Mutations of a minibinder against a DinB family protein

The target was a DinB family protein from a Gemmatimonadaceae bacterium.

Target sequence: MANAHSQITEIIASLNAAEQRLIALAARTDAENWTIRHRPDSWSIAECVEHLNMTSRAFIPLIRSALENDQSRSDAPGHKFKRDTAGFMLSAMVGPLRKIGQTRIGRVKTTAEFEPKDLIPKNASVADFSKLQTVLIHLIRGSERRPLSDIKIVSPFGGKLRYNLFSAYTILPRHQHRHLQQAEAVWK

Starting binder sequence: MSEEARNLVAAFKYMVEQVEEDDDDDGDDEDERVVEVIATLAEVGEEFPDLRPVLSLLASYYLRRRRR

This is the structural model for those sequences.
């Protein structure tokens, strides 16, 4: 049952679910609670969302460049894509928290480049997320027939980690759901 | 050592560096941090069984250095 098309469809579905999750959070959160840090050592909802937008802005040009620079294949076998080891480990590190009962907030430190610096109004942040999500989904859907297990990028998260595009596509929604989980927990 | 093994070691070192830079010094957090690292290595071993020997070495390395 699993094949390249179904794998891409699942990734896109997860990205769409993340957007709906954000819209729901925004609908139930007023502007003041969006921007205030409930605890001074923890991100506000605004900071979580801006971190996601900064991440998407960093990934999009890397994905575009990788696809442009490797045009040698257009007829991949069509079975299914595989994550590489570095991508798999990073995906596990940045994904939603395990049920062991403690949050992983702050356990994988965000590099200074991705630390949110400015407070962005709620409506602007949500509009930015939706725009970036549309671009991401368009790129991912349009690359379905490319050899995603073989095309590599250098992670924007640092460490000069290299992983394939399919890994990057699995990292993005897991990272989004992780920080949306964090944002949803700010006022709980 | 294969390219996959080298990439795995690099990703592991990155993970350990990120976890160690966390300012949270709660002792309960250290035990949970160890659980998270070991659980992650186990997940990688399920996905990449041929790398289990390397993962075992990484787990031993991590557990040794935390004994301070």
């Amino acid at each position: 049952m699993a094949n390249a098309h179904s794998q891409i469809t699942e990734i896109i579905a997860s990205l769409n679910a993340a957007e709906q999750r954000l819209i729901a959070l925004a609908a139930r959160t007023d502007a003041e609670n969006w921007t205030i840090r409930h605890r001074p050592d923890s991100w506000s909802i605004a900071e979580c969302v801006e971190h996601l937008n900064m991440t998407s802005r960093a990934f999009i040009p890397l994905i575009r460049s990788a696809l442009e620079n490797d045009q040698s294949r257009s007829d991949a076998p069509g079975h299914k894509f595989k994550r590489d080891t570095a991508g798999f480990m990073l995906s596990a590190m940045v994904g939603p928290l395990r049920k062991i009962g403690q949050t992983r907030i702050g356990r994988v430190k965000t590099t200074a480049e991705f630390e949110p610096k400015d407070l962005i109004p709620k409506n602007a942040s949500v509009a930015d997320f939706s725009k970036l999500q549309t671009v991401l989904i368009h790129l991912i859907r349009g690359s379905e027939r490319r050899p995603l297990s073989d095309i590599k990028i250098v992670s924007p998260f640092g460490g000069k980690l290299r992983y394939n595009l399919f890994s990057a596509y699995t990292i993005l929604p897991r990272h989004q759901h992780r920080h949306l989980q964090q944002a949803e927990a700010v006022w709980k | 050592m294969s390219e996959e093994a080298r990439n795995l070691v690099a990703a592991f070192k990155y993970m350990v560096e990120q976890v160690e830079e966390d300012d949270d010094d709660d002792g309960d957090d250290e035990d949970e941090r160890v659980v998270e690292v070991i659980a992650t290595l186990a997940e990688v071993g399920e996905e990449f069984p041929d790398l289990r020997p390397v993962l075992s070495l990484l787990a031993s390395y991590y557990l040794r250095r935390r004994r301070r």

All structures and outcomes described here were computed predictions, and none was measured.

(1) Should E32D, A39L and E43D be adopted, the target was predicted to be held about equally tightly. All three lay in the binder's second helix. The shorter Asp32 lost the salt bridge to target Arg107, while Asp43 kept the one to target Arg98 but left Phe88. Leu39 rested against target Arg98 and Ile100, where alanine had only grazed Arg98. Gains and losses may have cancelled, and the starting design remained the running best.

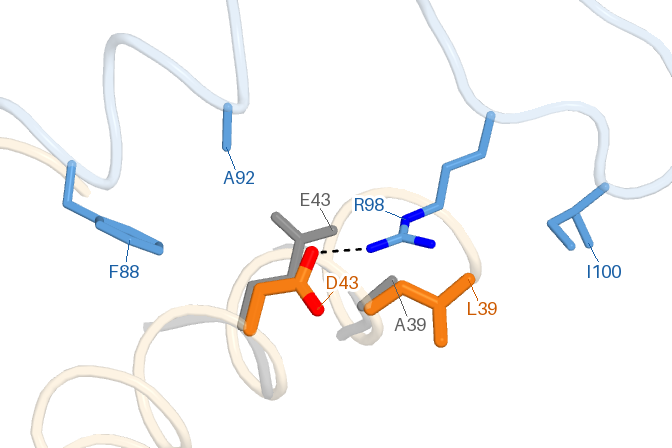
E43D and A39L near target Phe88, Arg98 and Ile100, with old side chains gray, new ones orange and target residues blue. Throughout, dashed lines are the polar contacts of just the one model drawn; the description keeps to bonds found in a majority of the models.

(2) N7Q: no appreciable change in predicted binding. In the first helix, Asn7 had brushed target Thr85, Ala86, Lys152 and Arg162. The longer glutamine formed a hydrogen bond to the Arg162 backbone, perhaps worth little more than the bonds to water it replaced. The mutation was not kept.

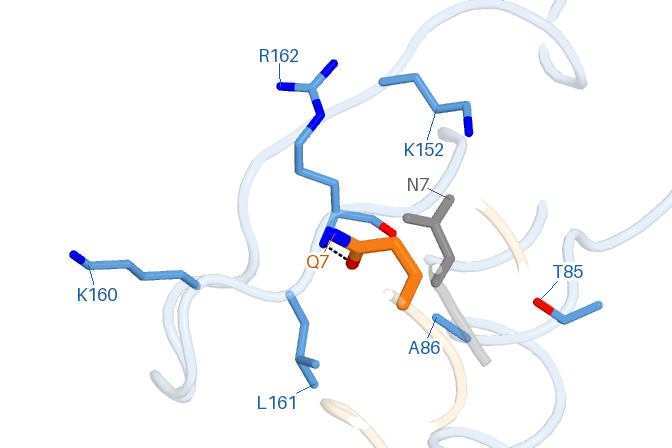
N7Q beside target Thr85, Ala86, Lys152 and Arg162.

(3) For V54L, computed binding to the target was higher. Neither residue at this third-helix position made lasting contact with the target, so any effect was presumably indirect, possibly through leucine's greater helix propensity. Elsewhere, binder Glu3 gained a salt bridge to target Arg162, while binder Phe12 and Thr40 lost their respective contacts with target Met89 and Arg98. This candidate became the running best.

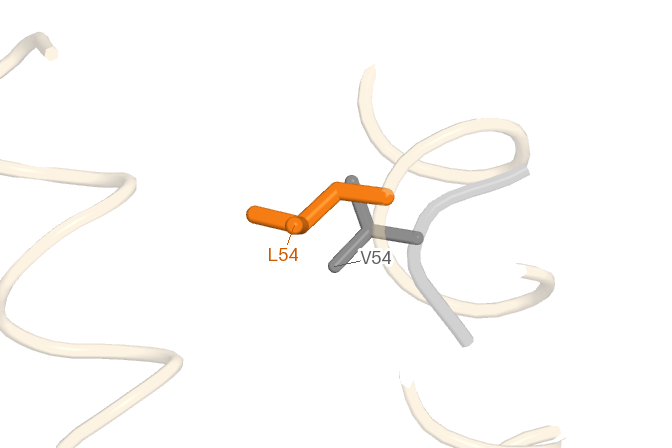
V54L, with no target residue close enough to be drawn.

(4) The binder bearing N7Q, now alongside Leu54, was predicted to stick to the target about as well as the running best. Like asparagine, Gln7 only skimmed the surface around target Ala86 and Lys152, and binder Leu8 lost contact with target Thr85. The earlier backbone hydrogen bond did not recur, suggesting that it was marginal. Asn7 was retained.

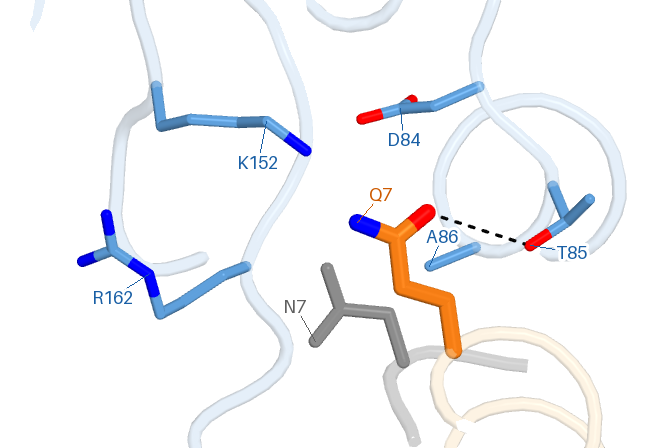
N7Q near target Asp84, Thr85, Ala86, Lys152 and Arg162.

(5) Checked in silico, E36T, L58M and R65K together looked like an upgrade. In the second helix, Glu36 had leaned on target Ile105, whereas the short, hydroxyl-bearing Thr36 sat against target Gly106 and hydrogen-bonded to its backbone. Binder Gln18 also gained a backbone-to-backbone hydrogen bond with target Lys109. Positions 58 and 65, in the third helix, stayed clear of the target. A closer fit to this target loop was a plausible cause, although no mutation was tested alone. All three were carried forward.

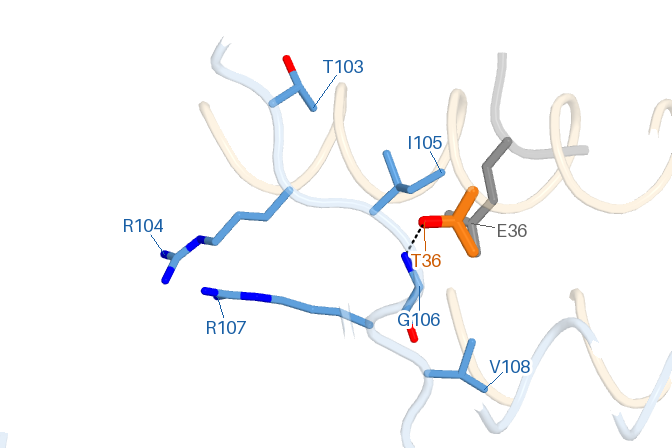
E36T against the target segment from Thr103 to Val108.

(6) Should D22E be adopted, the target was expected to be held about as tightly as before. Asp22, in the loop after the first helix, had no persistent partner. Glutamate reached target Arg107, Val108 and Lys109, but only glancingly, and formed no salt bridge despite the positive charges there. It was set aside.

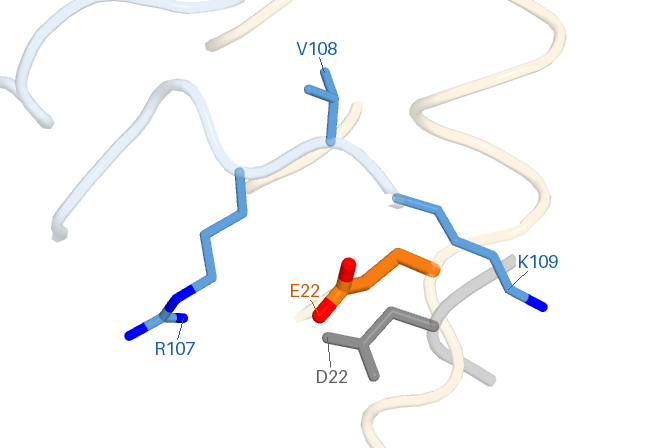
D22E near target Arg107, Val108 and Lys109.

(7) A39L alone: essentially unchanged binding in the prediction. Ala39 had grazed target Ile105, and leucine extended this slight contact to Arg98 and Ile100. The added bulk apparently found no snug seat, and alanine stayed.

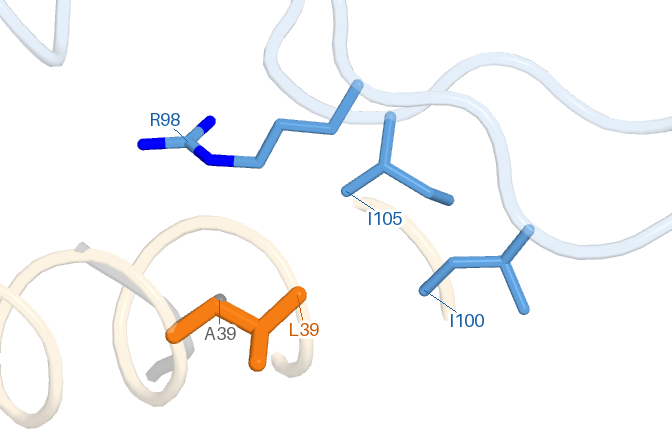
A39L facing target Arg98, Ile100 and Ile105.

(8) For N7T, predicted binding was lower. In the running best, Asn7 now lay against target Arg162 and hydrogen-bonded to its backbone. Threonine contacted target Ala86 instead, and binder Glu4 lost its hydrogen bonds to the side chain and backbone of target Thr85. As glutamine had been tolerated with or without the Arg162 bond, the likelier cost was a β-branched residue unsettling the neighbouring Glu4 contacts. The mutation was dropped.

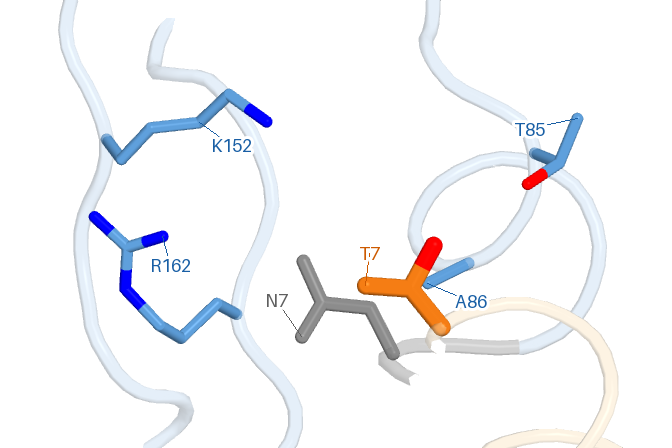
N7T among target Thr85, Ala86, Lys152 and Arg162.

(9) The binder bearing D22A and V35L was modelled as sticking to the target better than the running best. Unlike the aspartate, Ala22 settled against target Arg107 and Val108, and neighbouring binder Glu21 gained contact with target Lys109. In the second helix, Leu35 touched target Thr103, where valine had touched Ile105. A small, uncharged residue at 22 may have let the loops approach each other, but its share could not be separated from that of Leu35. Both joined the running best.

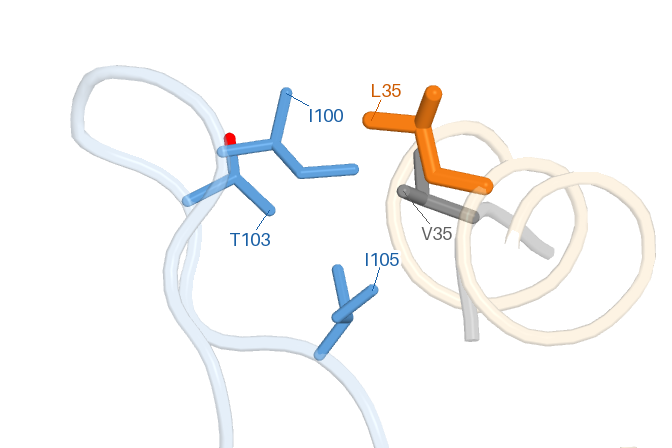
V35L beside target Ile100, Thr103 and Ile105.

(10) Checked in silico, N7W, A11N and E21D looked like a large downgrade. Trp7 lay against target Leu161 and Arg162, replacing asparagine's faint contacts. Asn11 kept alanine's contacts with target Ala86, Met89 and Leu161 and added a hydrogen bond to the Ala86 backbone, while Asp21 still met target Lys109. However, binder Leu8 lost target Thr85, and binder Phe12 lost Met89. Larger residues at 7 and 11 may have pushed the first helix off this largely nonpolar patch, though no single mutation could be blamed. None was kept.

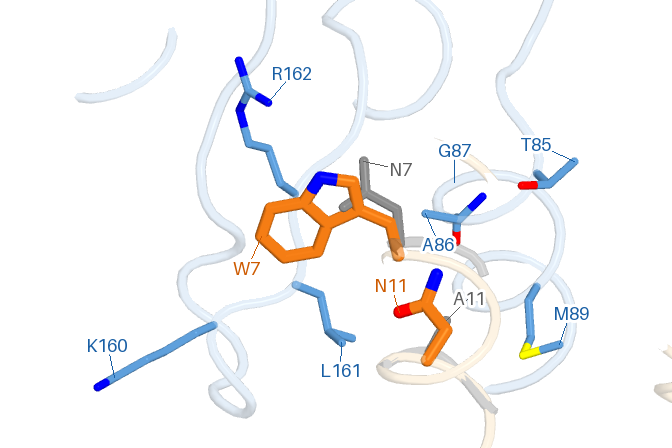
A11N and N7W near target Ala86, Met89, Leu161 and Arg162.

(11) Should L41F be adopted, the target was predicted to be held more weakly. Leu41, in the second helix, had lightly touched target Met89. Phenylalanine made no lasting target contact, and binder Phe12 also lost Met89, suggesting that the ring disturbed the arrangement of the binder's own helices. Leucine was retained.

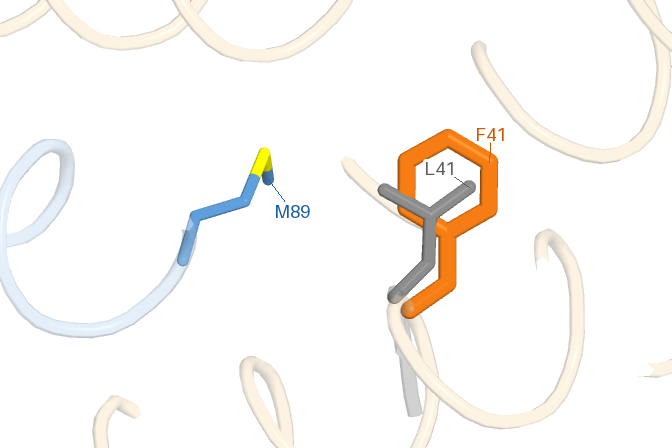
L41F near target Met89.

(12) L8Q with T40V: no real change in computed binding. In the second helix, Val40 exchanged threonine's hydrogen bond to target Arg98 for nonpolar contact with target Ala92. In the first, Gln8 kept leucine's contact with target Thr85 but not with Met89. Binder Ala11 and Phe12 also lost Met89, and binder Glu4 no longer rested on Thr85, although Asn7 regained its bond to the target Arg162 backbone. The pair was not adopted.

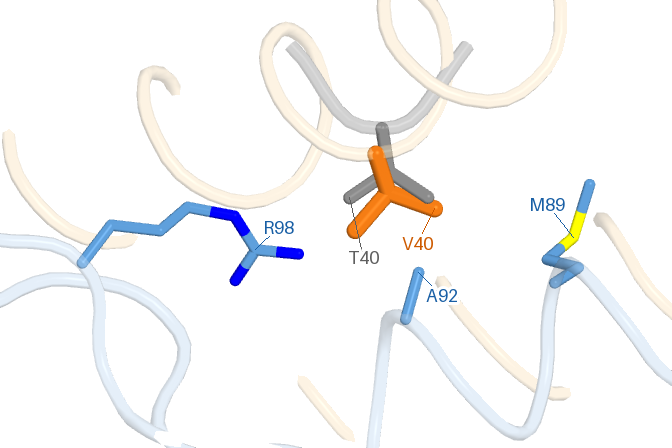
T40V near target Met89, Ala92 and Arg98.

(13) For T40V alone, predicted binding was higher. Valine, shaped like threonine but lacking its hydroxyl, again left target Arg98 for Ala92, so this site appeared to prefer nonpolar contact. Binder Glu32 gained contact with target Ile105, while binder Ala11, Met15 and Gln18 lost target Leu161, Met89 and Val108, respectively. Comparison with the preceding candidate implied that L8Q had cancelled the benefit, probably by placing a polar group beside target Met89. T40V was carried forward.

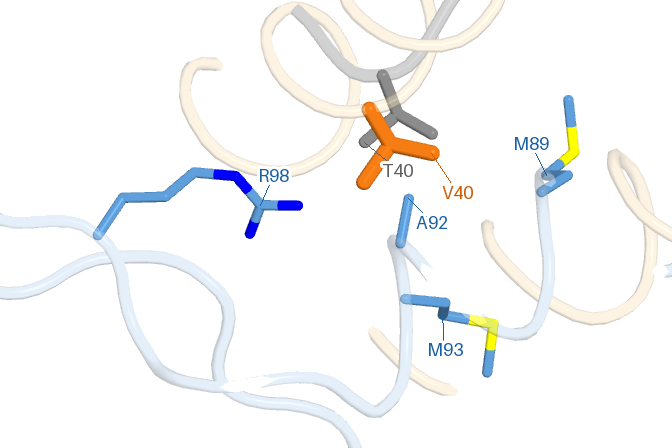
T40V beside target Met89, Ala92, Met93 and Arg98.

(14) The binder bearing D23I and A39V was expected to stick to the target about as well as the running best. Loop position 23 stayed off the target as either residue. Val39 made firmer contact with target Ile105 than alanine had, but, as with leucine, extra bulk here brought no evident gain. Neither mutation was kept.

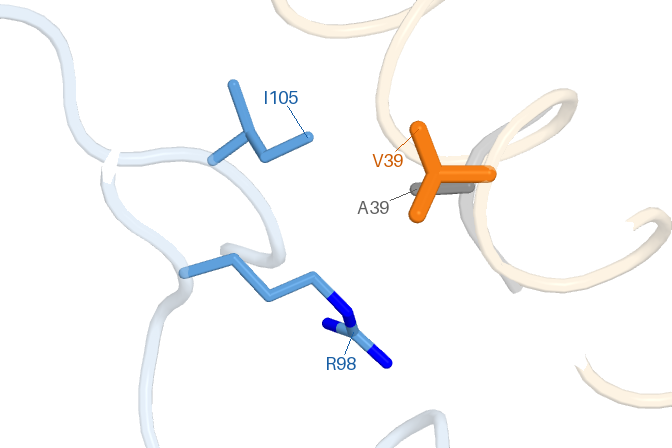
A39V near target Arg98 and Ile105.

(15) Checked in silico, E47V looked like a downgrade. Both residues at this second-helix position lay against target Phe88, so the contacts did not explain the loss. Valine's lower helix propensity or the removal of a charge may have contributed. Glu47 was retained.

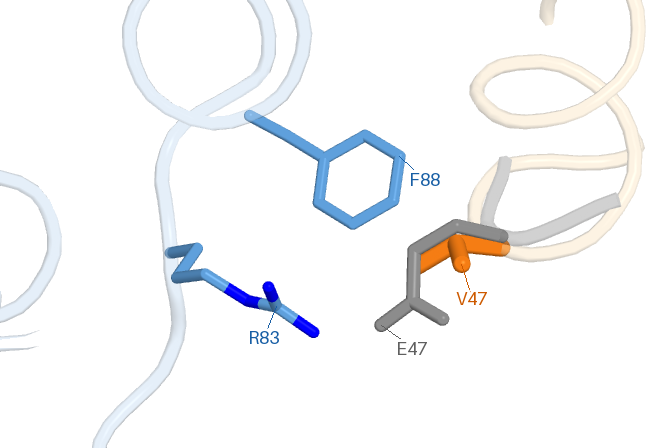
E47V near target Arg83 and Phe88.

The best design overall was candidate 13, which carried D22A, V35L, E36T, T40V, V54L, L58M and R65K. It had a confidently modelled interface and was predicted to bind far better than the starting design.

Final binder sequence: MSEEARNLVAAFKYMVEQVEEADDDDGDDEDERVLTVIAVLAEVGEEFPDLRPLLSLMASYYLRKRRR

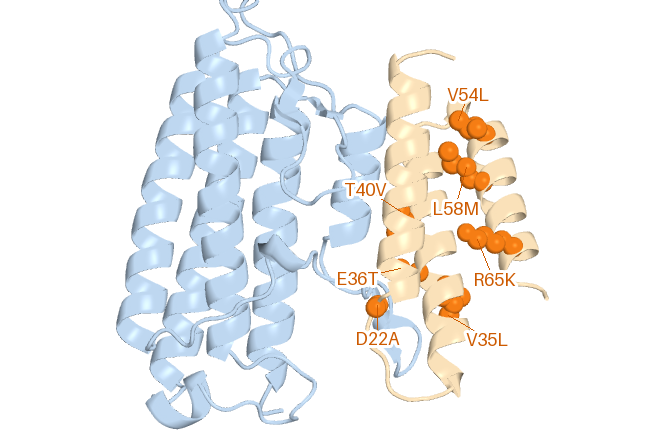
The final complex, with the target pale blue, the binder pale orange and side chains that differ from the start as orange spheres.

The predictions favored a nonpolar face over the target helix spanning Thr85 to Met93. Binder Leu8, Ala11, Phe12, Met15, Val40, Val44, Phe48 and Leu51 supplied it, with nonpolar side chains best supported at 8 and 40. Binder Tyr14 joined target Met93 to the Phe157–Leu161 loop and hydrogen-bonded to the Phe157 backbone, although it was never varied.

Along target Ile105 to Lys109, the favored design placed a small Ala22, a nonpolar Leu35 and a short, polar Thr36, all introduced in combinations, together with a backbone hydrogen bond from Gln18. Binder glutamates lined the edges: Glu3, Glu32 and Glu43 paired with target Arg162, Arg107 and Arg98, respectively, Glu4 hydrogen-bonded to Thr85, and Glu47 lay against Phe88. Away from the target, binder position 54 favored leucine over valine.

The predictions argued against threonine at binder position 7, phenylalanine at 41, valine at 47, probably glutamine at 8, and most strongly the combination of Trp7, Asn11 and Asp21. Added bulk at 39 and a longer acid at 22 offered no predicted benefit.